Target, coenzyme PQQ synthesis protein D (PqqD) from Paenibacillus: MNANTLLSKVNVINEDLGEESLVLDQNNEMFFLNQTAKYLWEHCNGRTVSEVAGLLYDQCLDKDGLELSDIITDCLGAFEELEQRGFVKIRK

Starting nanobody (VHH): QLQLVESGGGLVQAGGSLRLSCTASGSVNGMGWFRQGPGKEREFVAYIIIEDGRIYYADSVKGRFTISRDNAKNTLYLQMNSLKSEDTAVYYCAAGQEDYISKTVWGKGTRVTVSS

The two are predicted to dock like this:
């Protein structure tokens, strides 16, 4: 997975807590998604990693000390974990 | 392995109160309560995010149930007031150990029966 990887959201049974969510994987195991993971999962469909990172960057009210490249790096780690757990798929 | 040990379940009259406890054997990033009534799916009750203290309640328990935590004892509490027959369920403690994507660890549950 890299910054140009195109993603698909996997729709799963979920409970919306507001800023966070509880989600069920294909094995009916429950996971907690914090605010960031929830955002990535909800907004990744039809987008690259760098595009989702750009959406996060644009929503920041205070960008002091914040670099898009650091956000991309963090998004890569989070999307790799989301993909590993079956909440996101790599699209060709 | 993280273990969660619940206690405090029992038989109580409608309108009564009960306090549940859950002690975690290790570090957690969030803790909460779920419940499963007879013939029902497991449902969310309350959850607390340890880092910033954010608290979430299901609509059905708001104003009646209070979640709290003793950090020194690594123990979660659920104070249940104004209990109703529909609160009858097995109550499960739940916890997550990771920051942004966390597999839920479940306790064995403690039974609460509210008689009318």
């Amino acid at each position: 997975m890299n910054a140009n990887t195109l993603l698909s959201k996997v729709n799963v049974i979920n409970e919306d807590l507001g800023e966070e969510s509880l989600v069920l994987d294909q094995n009916n195991e429950m996971f907690f998604l914090n605010q960031t993971a929830k955002y990535l999962w909800e907004h990744c469909n039809g987008r690259t990693v760098s595009e989702v990172a750009g959406l996060l960057y644009d929503q920041c009210l205070d960008k002091d000390g914040l670099e898009l490249s650091d956000i991309i790096t963090d998004c890569l780690g989070a999307f790799e974990e989301l993909e590993q757990r079956g909440f996101v798929k790599i699209r060709k | 392995q993280l273990q969660l040990v619940e206690s405090g379940g029992g038989l109580v009259q409608a309108g009564g109160s009960l306090r549940l406890s859950c002690t975690a054997s290790g570090s957690v990033n969030g803790m909460g309560w779920f419940r499963q009534g007879p013939g029902k799916e497991r449902e969310f009750v309350a959850y607390i995010i340890i880092e910033d203290g954010r608290i979430y309640y299901a609509d059905s328990v708001k104003g009646r149930f209070t979640i709290s935590r003793d950090n020194a004892k690594n123990t979660l509490y659920l104070q249940m007031n104004s209990l109703k027959s529909e609160d009858t369920a097995v109550y499960y403690c739940a916890a997550g150990q990771e920051d942004y994507i966390s597999k839920t660890v479940w306790g064995k549950g403690t039974r609460v029966t509210v008689s009318s």

The site ran along the target's strands, taking in L17, E20, L22 and E29 through L33, and continued past loop residue N34 onto helices carrying A37, A78, E81, L82 and R85. Binder residues 98 to 106 followed this path, pairing backbone to backbone with target M30, F32 and N34. Numbering is sequential along each chain and follows no antibody scheme. Every structure and binding effect here was computed, not measured.

The first mutant combined Y47S, E98Y, D99H and I101H, and was predicted to bind far worse than the starting design. Originally, Y47 lay against target F32, E98 formed a salt bridge with target R85, D99 made a backbone hydrogen bond to target N34, and I101 sat among target F31, L33, A37, E81 and L82. The mutant could not be placed reliably. Putting polar histidine in a largely hydrophobic patch may have hurt, but the four effects could not be separated.

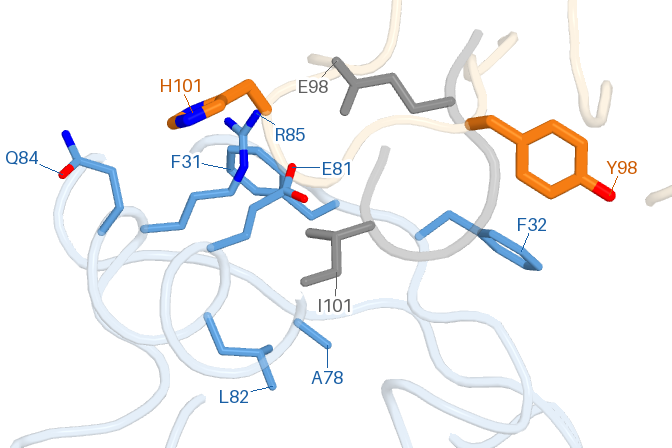
I101H and E98Y, overlaid on the earlier design's pose near target F31, E81, L82 and R85, with old side chains gray, new ones orange and target residues blue. The close-ups each come from a single predicted structure, whose polar contacts are dashed; the text follows the consensus of the predictions, so the two can differ.

S102V, also made on the starting design, greatly reduced predicted binding. The serine's backbone had hydrogen-bonded to that of target F32, and the valine mutant gave no dependable arrangement to compare. Valine offers the same backbone groups, so its branched side chain may have been hard to accommodate in this version of the loop.

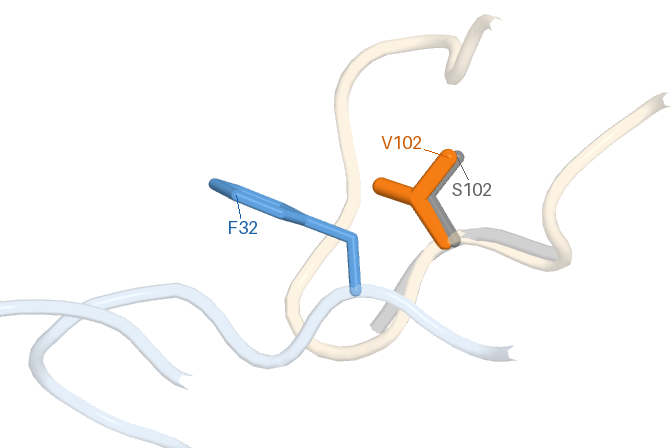
S102V beside target F32.

With S102I, the modelled interface deteriorated sharply. Again no trustworthy placement emerged, leaving the fate of the pairing with target F32 unknown. Isoleucine shares valine's branching and lacks serine's hydroxyl, and either could have mattered.

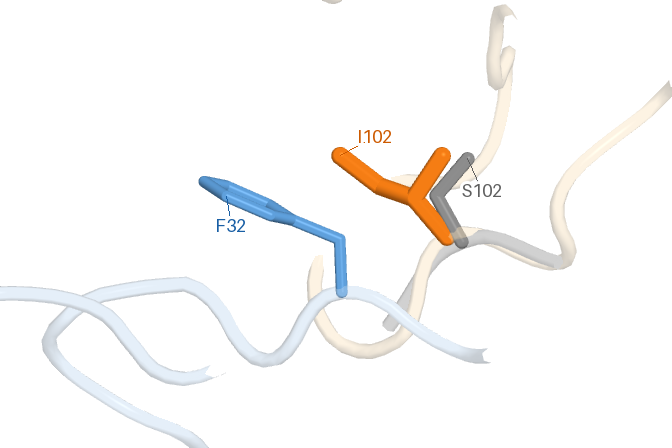
S102I beside target F32.

I101V left predicted binding essentially unchanged, and the starting design remained the running best. The shorter side chain kept target F31, L33, E81 and L82, exchanged A37 for R85 and F87, and was accompanied by a new backbone hydrogen bond to E81. Binder Y100 also reached target E81, while binder Y56 lost its hydrogen bond to target E20. Gains and losses may have cancelled.

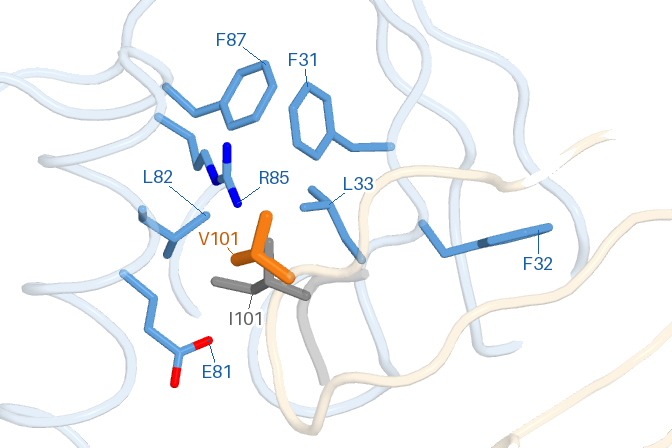
I101V among target F31, L33, E81, L82, R85 and F87.

I101A was predicted to bind about as well as the start and was not kept. Alanine gave up all of isoleucine's packing, leaving a new backbone hydrogen bond to target E81, which binder Y100 now touched too. Filling this hydrophobic patch was apparently not essential.

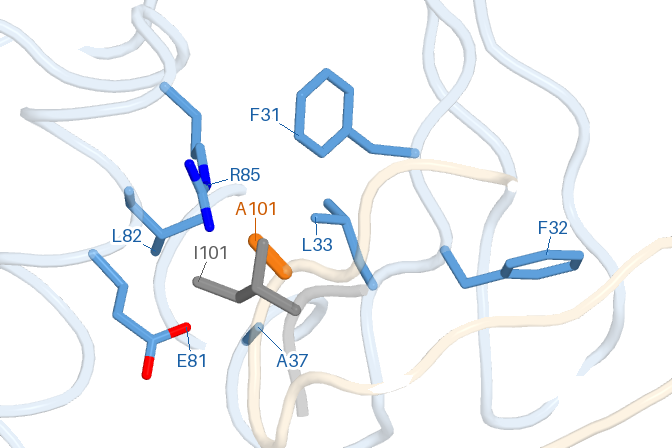
I101A facing target F31, L33, A37, E81 and L82.

S102Y was predicted to destabilize the complex severely. Where serine had paired with the backbone of target F32, tyrosine yielded no reliable model. Crowding by the ring was plausible, though there were no contacts to confirm it.

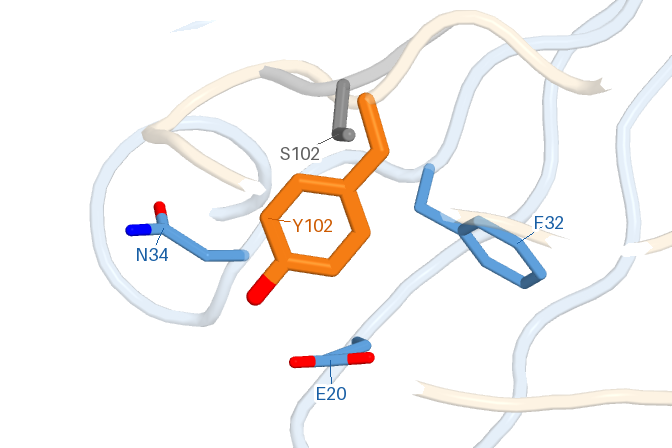
S102Y near target E20, F32 and N34.

Y100F greatly improved predicted binding and became the running best. Tyrosine had rested against target N34, A37 and A78. Phenylalanine kept the backbone pairing with target N34 and lay more broadly across the target's helices, at T36, A37, L40, A78, E81 and L82. Binder D99 added a hydrogen bond to target N34, and binder F44 reached target L22. Burying a hydroxyl without a partner is costly, so removing it probably let the ring settle further into this surface.

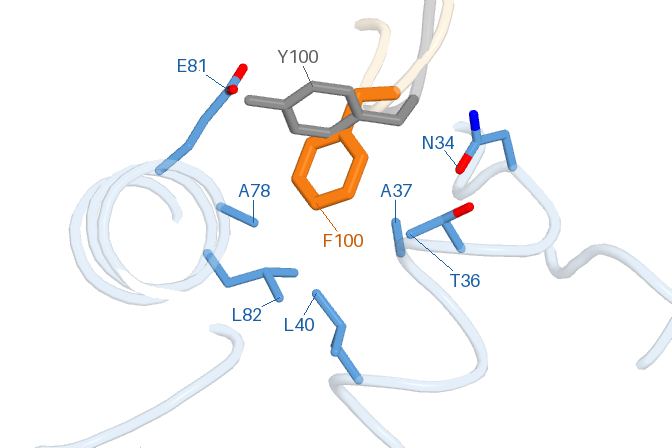
Y100F with target N34, T36, A37, L40, A78, E81 and L82.

On that background, the K103E mutant was predicted to bind worse. Lysine had leaned on target F31. Glutamate preserved that contact and formed a salt bridge with target R85, but it also brought a negative charge close to target E29. The repulsion may have outweighed the new pair.

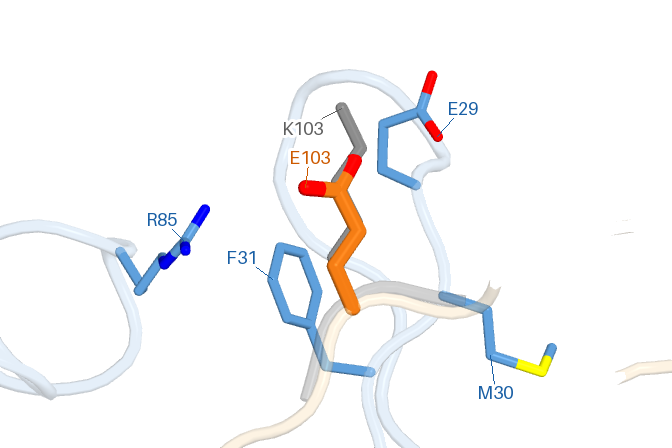
K103E near target E29, F31 and R85.

K103V reduced predicted binding by a wide margin. Valine still touched target F31 and added target E29, so the contacts did not explain the loss. Taken with the glutamate result, it suggested that a long, positive side chain suited the neighbourhood of that acidic residue.

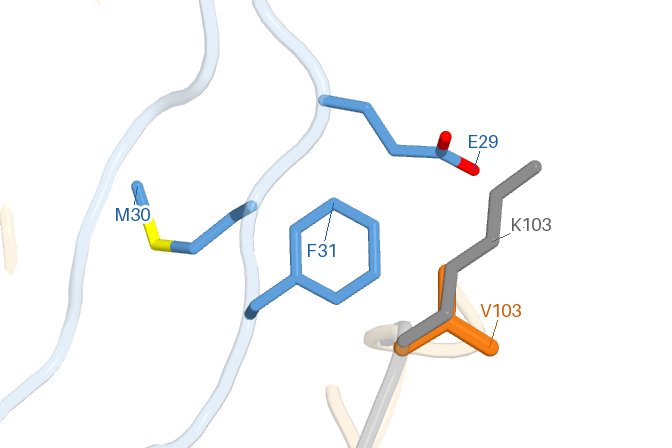
K103V near target E29, M30 and F31.

R54S, F100T, K103R and T104I together left predicted binding about level with the running best, and none was retained. S54 lost arginine's salt bridges to target E19 and E20, and T100 kept its pairing with target N34 but lost the helical packing. In return, R103 formed a salt bridge with target E29, although close to the like-charged target R85, and I104 spread from target M30 onto L22 and F31. Gains along the strands may have offset the losses elsewhere.

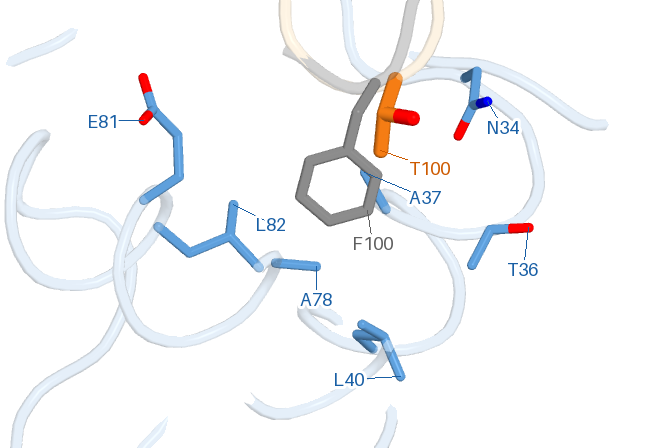
F100T with target N34, T36, A37, L40, A78, E81 and L82.

The S102T mutant was predicted to bind much worse. Threonine retained the backbone pairing with target F32, but binder I49 lost its contact with that residue and binder D99 lost a hydrogen bond to target N34. Since threonine keeps a hydroxyl, its extra methyl group seemed the likelier problem, perhaps by shifting the loop.

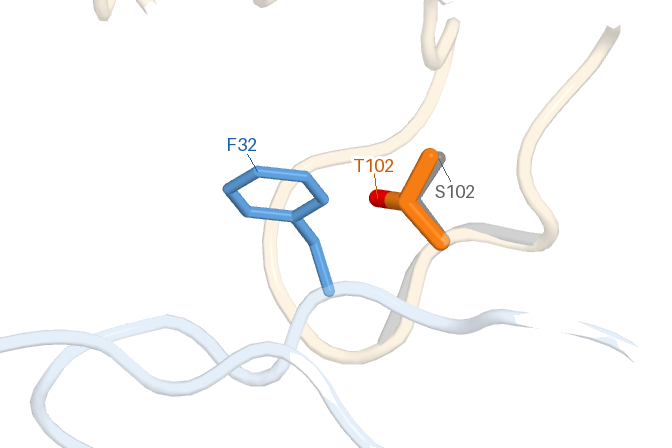
S102T beside target F32.

With N29Y, E51D, G96A and I101V, the modelled interface improved, and all four joined Y100F in the running best. Binder positions 29 and 51 had no consistent target contact before or after. A96 placed a methyl group against target F32, where glycine had offered nothing, while V101 kept only target L33 and L82. Binder Y47 also gained target L17, and binder I49 gained target E20. As I101V alone had been neutral earlier, G96A was a plausible contributor, but no mutant isolated it.

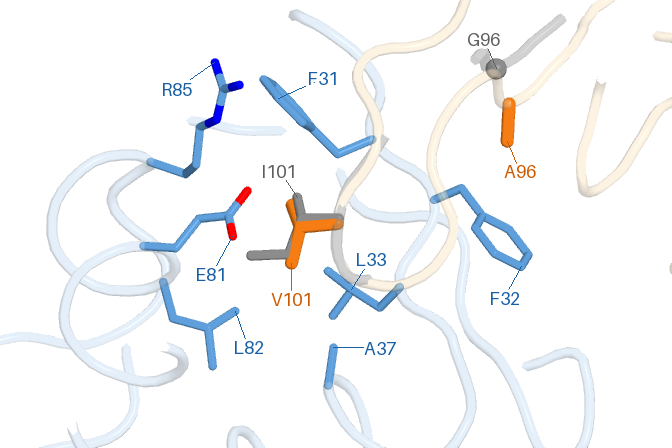
I101V and G96A with target F31, F32, L33 and L82.

T104F made no appreciable difference to predicted binding, so threonine stayed. Threonine had touched target M30 and hydrogen-bonded to its backbone through both main chain and hydroxyl. Phenylalanine traded the hydroxyl bond for added packing against target L22, F31 and F32. Meanwhile binder Y47, I49 and V101 lost target L17, E20 and L82 respectively, which may have cancelled the benefit.

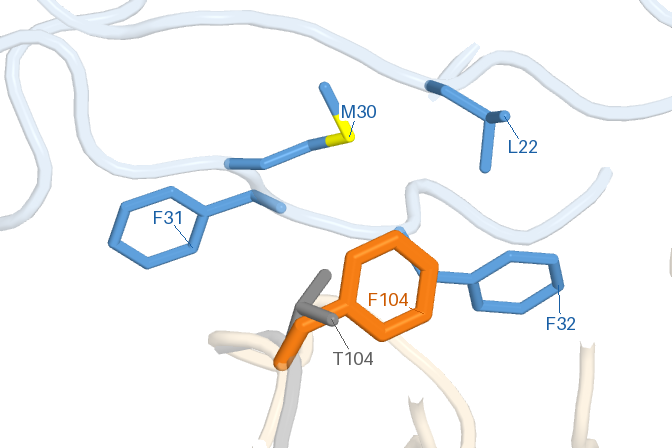
T104F against target L22, M30, F31 and F32.

The combination of Y47K, I49M, A96V and T104S was predicted to destabilize the complex. Y47 had covered target L17, L22 and F32, whereas lysine kept only L17 and formed a salt bridge with target E20. M49 and V96 still touched target F32, though M49 lost E20, and S104 preserved the hydrogen bonds to target M30. Despite new contacts around target E15 to G18, binder F34, F44 and D99 lost interactions with target M30, L22 and N34 respectively. Thinner hydrophobic coverage of the strands was one possible cause.

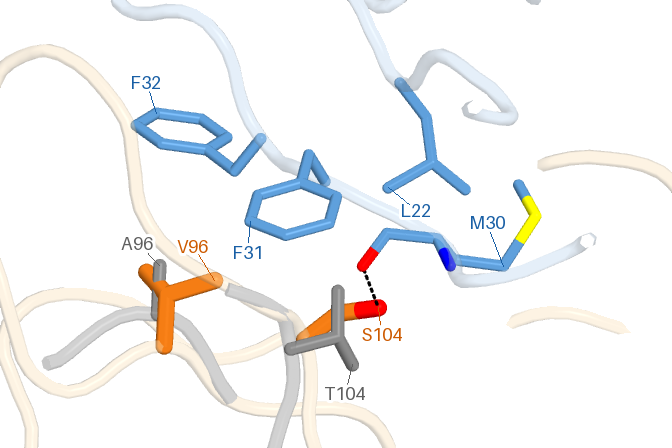
T104S and A96V with target L22, M30, F31 and F32.

D99G improved predicted binding and was carried forward. Glycine kept the backbone hydrogen bond to target N34 while giving up aspartate's additional one. Binder Y29 now reached target F32, binder V101 picked up target F31 and E81, and binder E98 no longer sat close to the like-charged E81, although binder F100 lost target A37 and L40. Glycine's flexibility may have let the loop reseat, and removing a negative charge may also have helped at this rather acidic site.

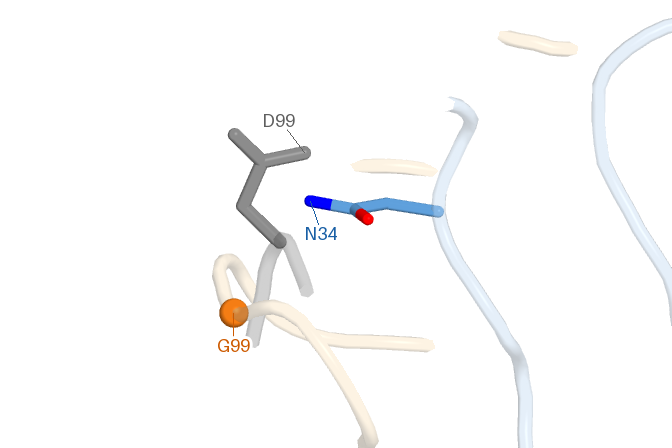
D99G beside target N34.

Against the new running best, T104L reduced predicted binding. Leucine kept the backbone pairing and packing with target M30 and added target L22, and binder K103 touched target E29, but the hydroxyl's hydrogen bond was gone. Perhaps leucine's modest extra packing could not repay that loss as phenylalanine's broader contact had.

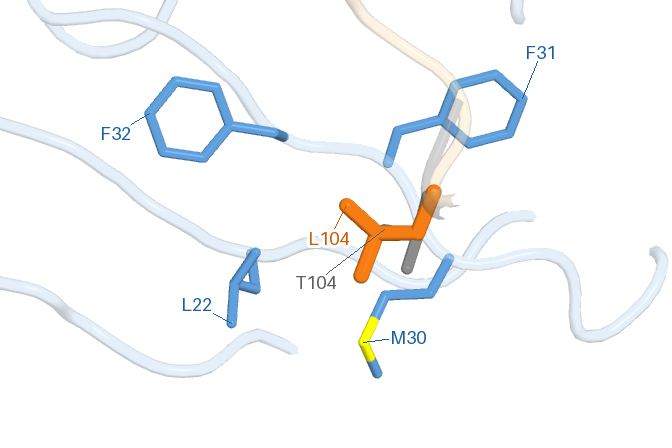
T104L near target L22, M30, F31 and F32.

The modelled interface deteriorated with Y56W. Tyrosine had both lain against target L17 and hydrogen-bonded to its backbone, while tryptophan kept only the packing. Unlike the hydroxyl at binder position 100, this one had a partner on the target, which probably made it worth keeping.

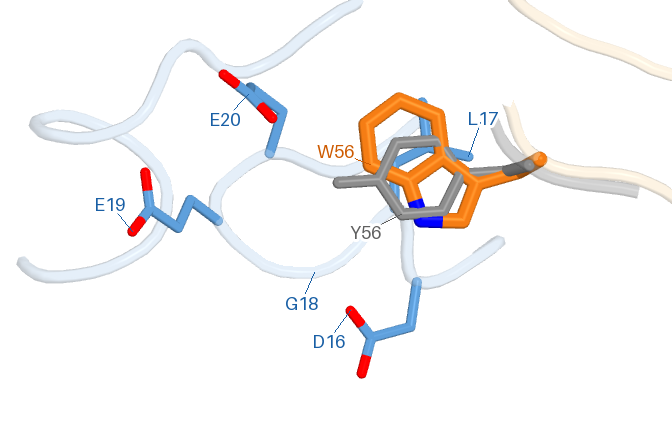
Y56W near target L17, G18, E19 and E20.

A mutant carrying Y29H, I49L, R54G and A96I was predicted to bind far worse. H29 and I96 still touched target F32, but L49 moved from target E20 and F32 to L17, and G54 lost the salt bridge to target E20. Binder Y47 also came off target F32, and binder F44 off target L17. The missing charge pair and disturbed packing around target F32 were both reasonable suspects, though neither was tested alone.

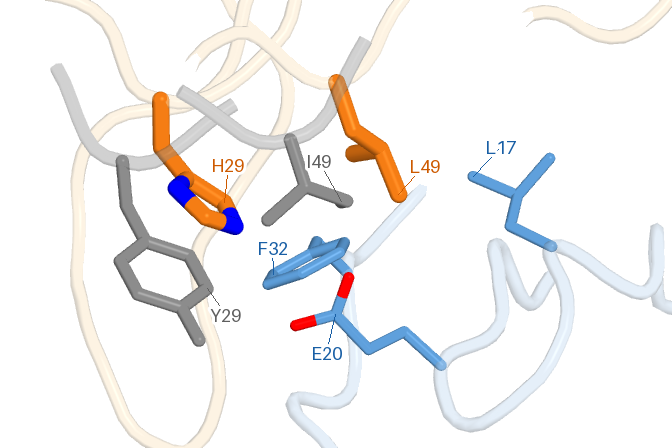
I49L and Y29H with target L17, E20 and F32.

S102V, repeated on the running best, left predicted binding roughly unchanged and was not adopted. Valine maintained serine's backbone pairing with target F32. The same substitution had been very damaging in the starting design, so the intervening changes had apparently made the loop more tolerant, although the contacts did not reveal how.

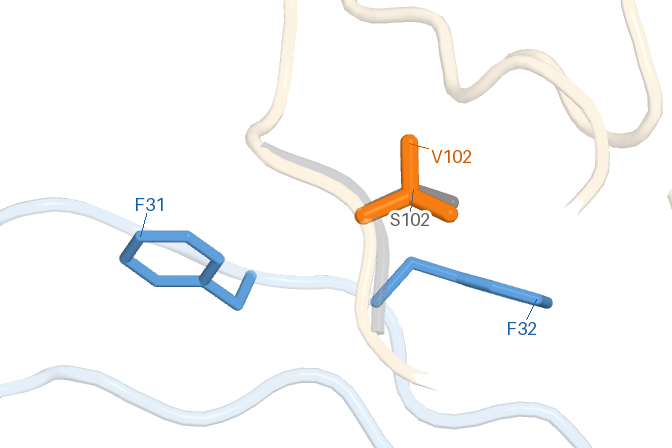
S102V beside target F31 and F32.

The best design overall carried N29Y, E51D, G96A, D99G, Y100F and I101V, and was predicted to bind far better than the start, with a confidently modelled interface.

Final sequence: QLQLVESGGGLVQAGGSLRLSCTASGSVYGMGWFRQGPGKEREFVAYIIIDDGRIYYADSVKGRFTISRDNAKNTLYLQMNSLKSEDTAVYYCAAAQEGFVSKTVWGKGTRVTVSS

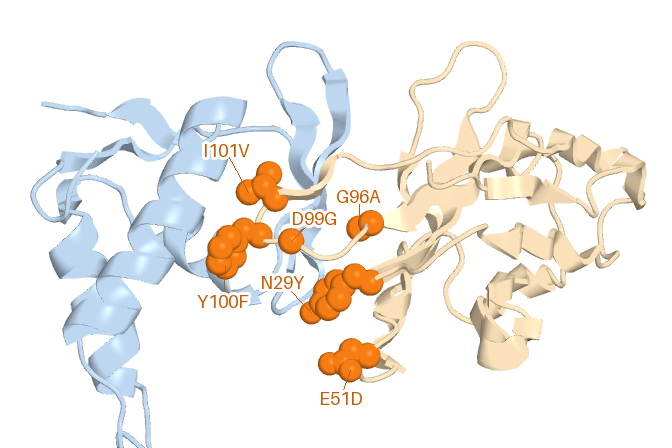
The whole final complex, with the target pale blue, the binder pale orange and side chains that differ from the start as orange spheres.

Taken together, the predictions favored a binder whose backbone at 100, 102 and 104 paired with target N34, F32 and M30. They preferred phenylalanine to tyrosine at 100, against the target's helices, and glycine to aspartate at 99. Position 101 accepted isoleucine, valine or alanine. Serine was the safest choice at 102, where larger residues were costly except for valine in the final background. Position 103 favored a long, positive side chain near target E29 and F31, with glutamate and valine best avoided. At 104, threonine supplied an extra hydrogen bond, and phenylalanine matched it overall while leaving leucine the one single substitution to avoid.

Around that loop, the favored design covered target L17, L22, M30 and F32 with binder Y29, F34, F44, Y47, I49, A96 and W106. It also kept binder R54 paired with target E20, and binder Y56 hydrogen-bonded to the backbone of target L17. The models argued against tryptophan at 56 and, more tentatively because those substitutions came in groups, against disturbing the aromatic and aliphatic cluster around target F32.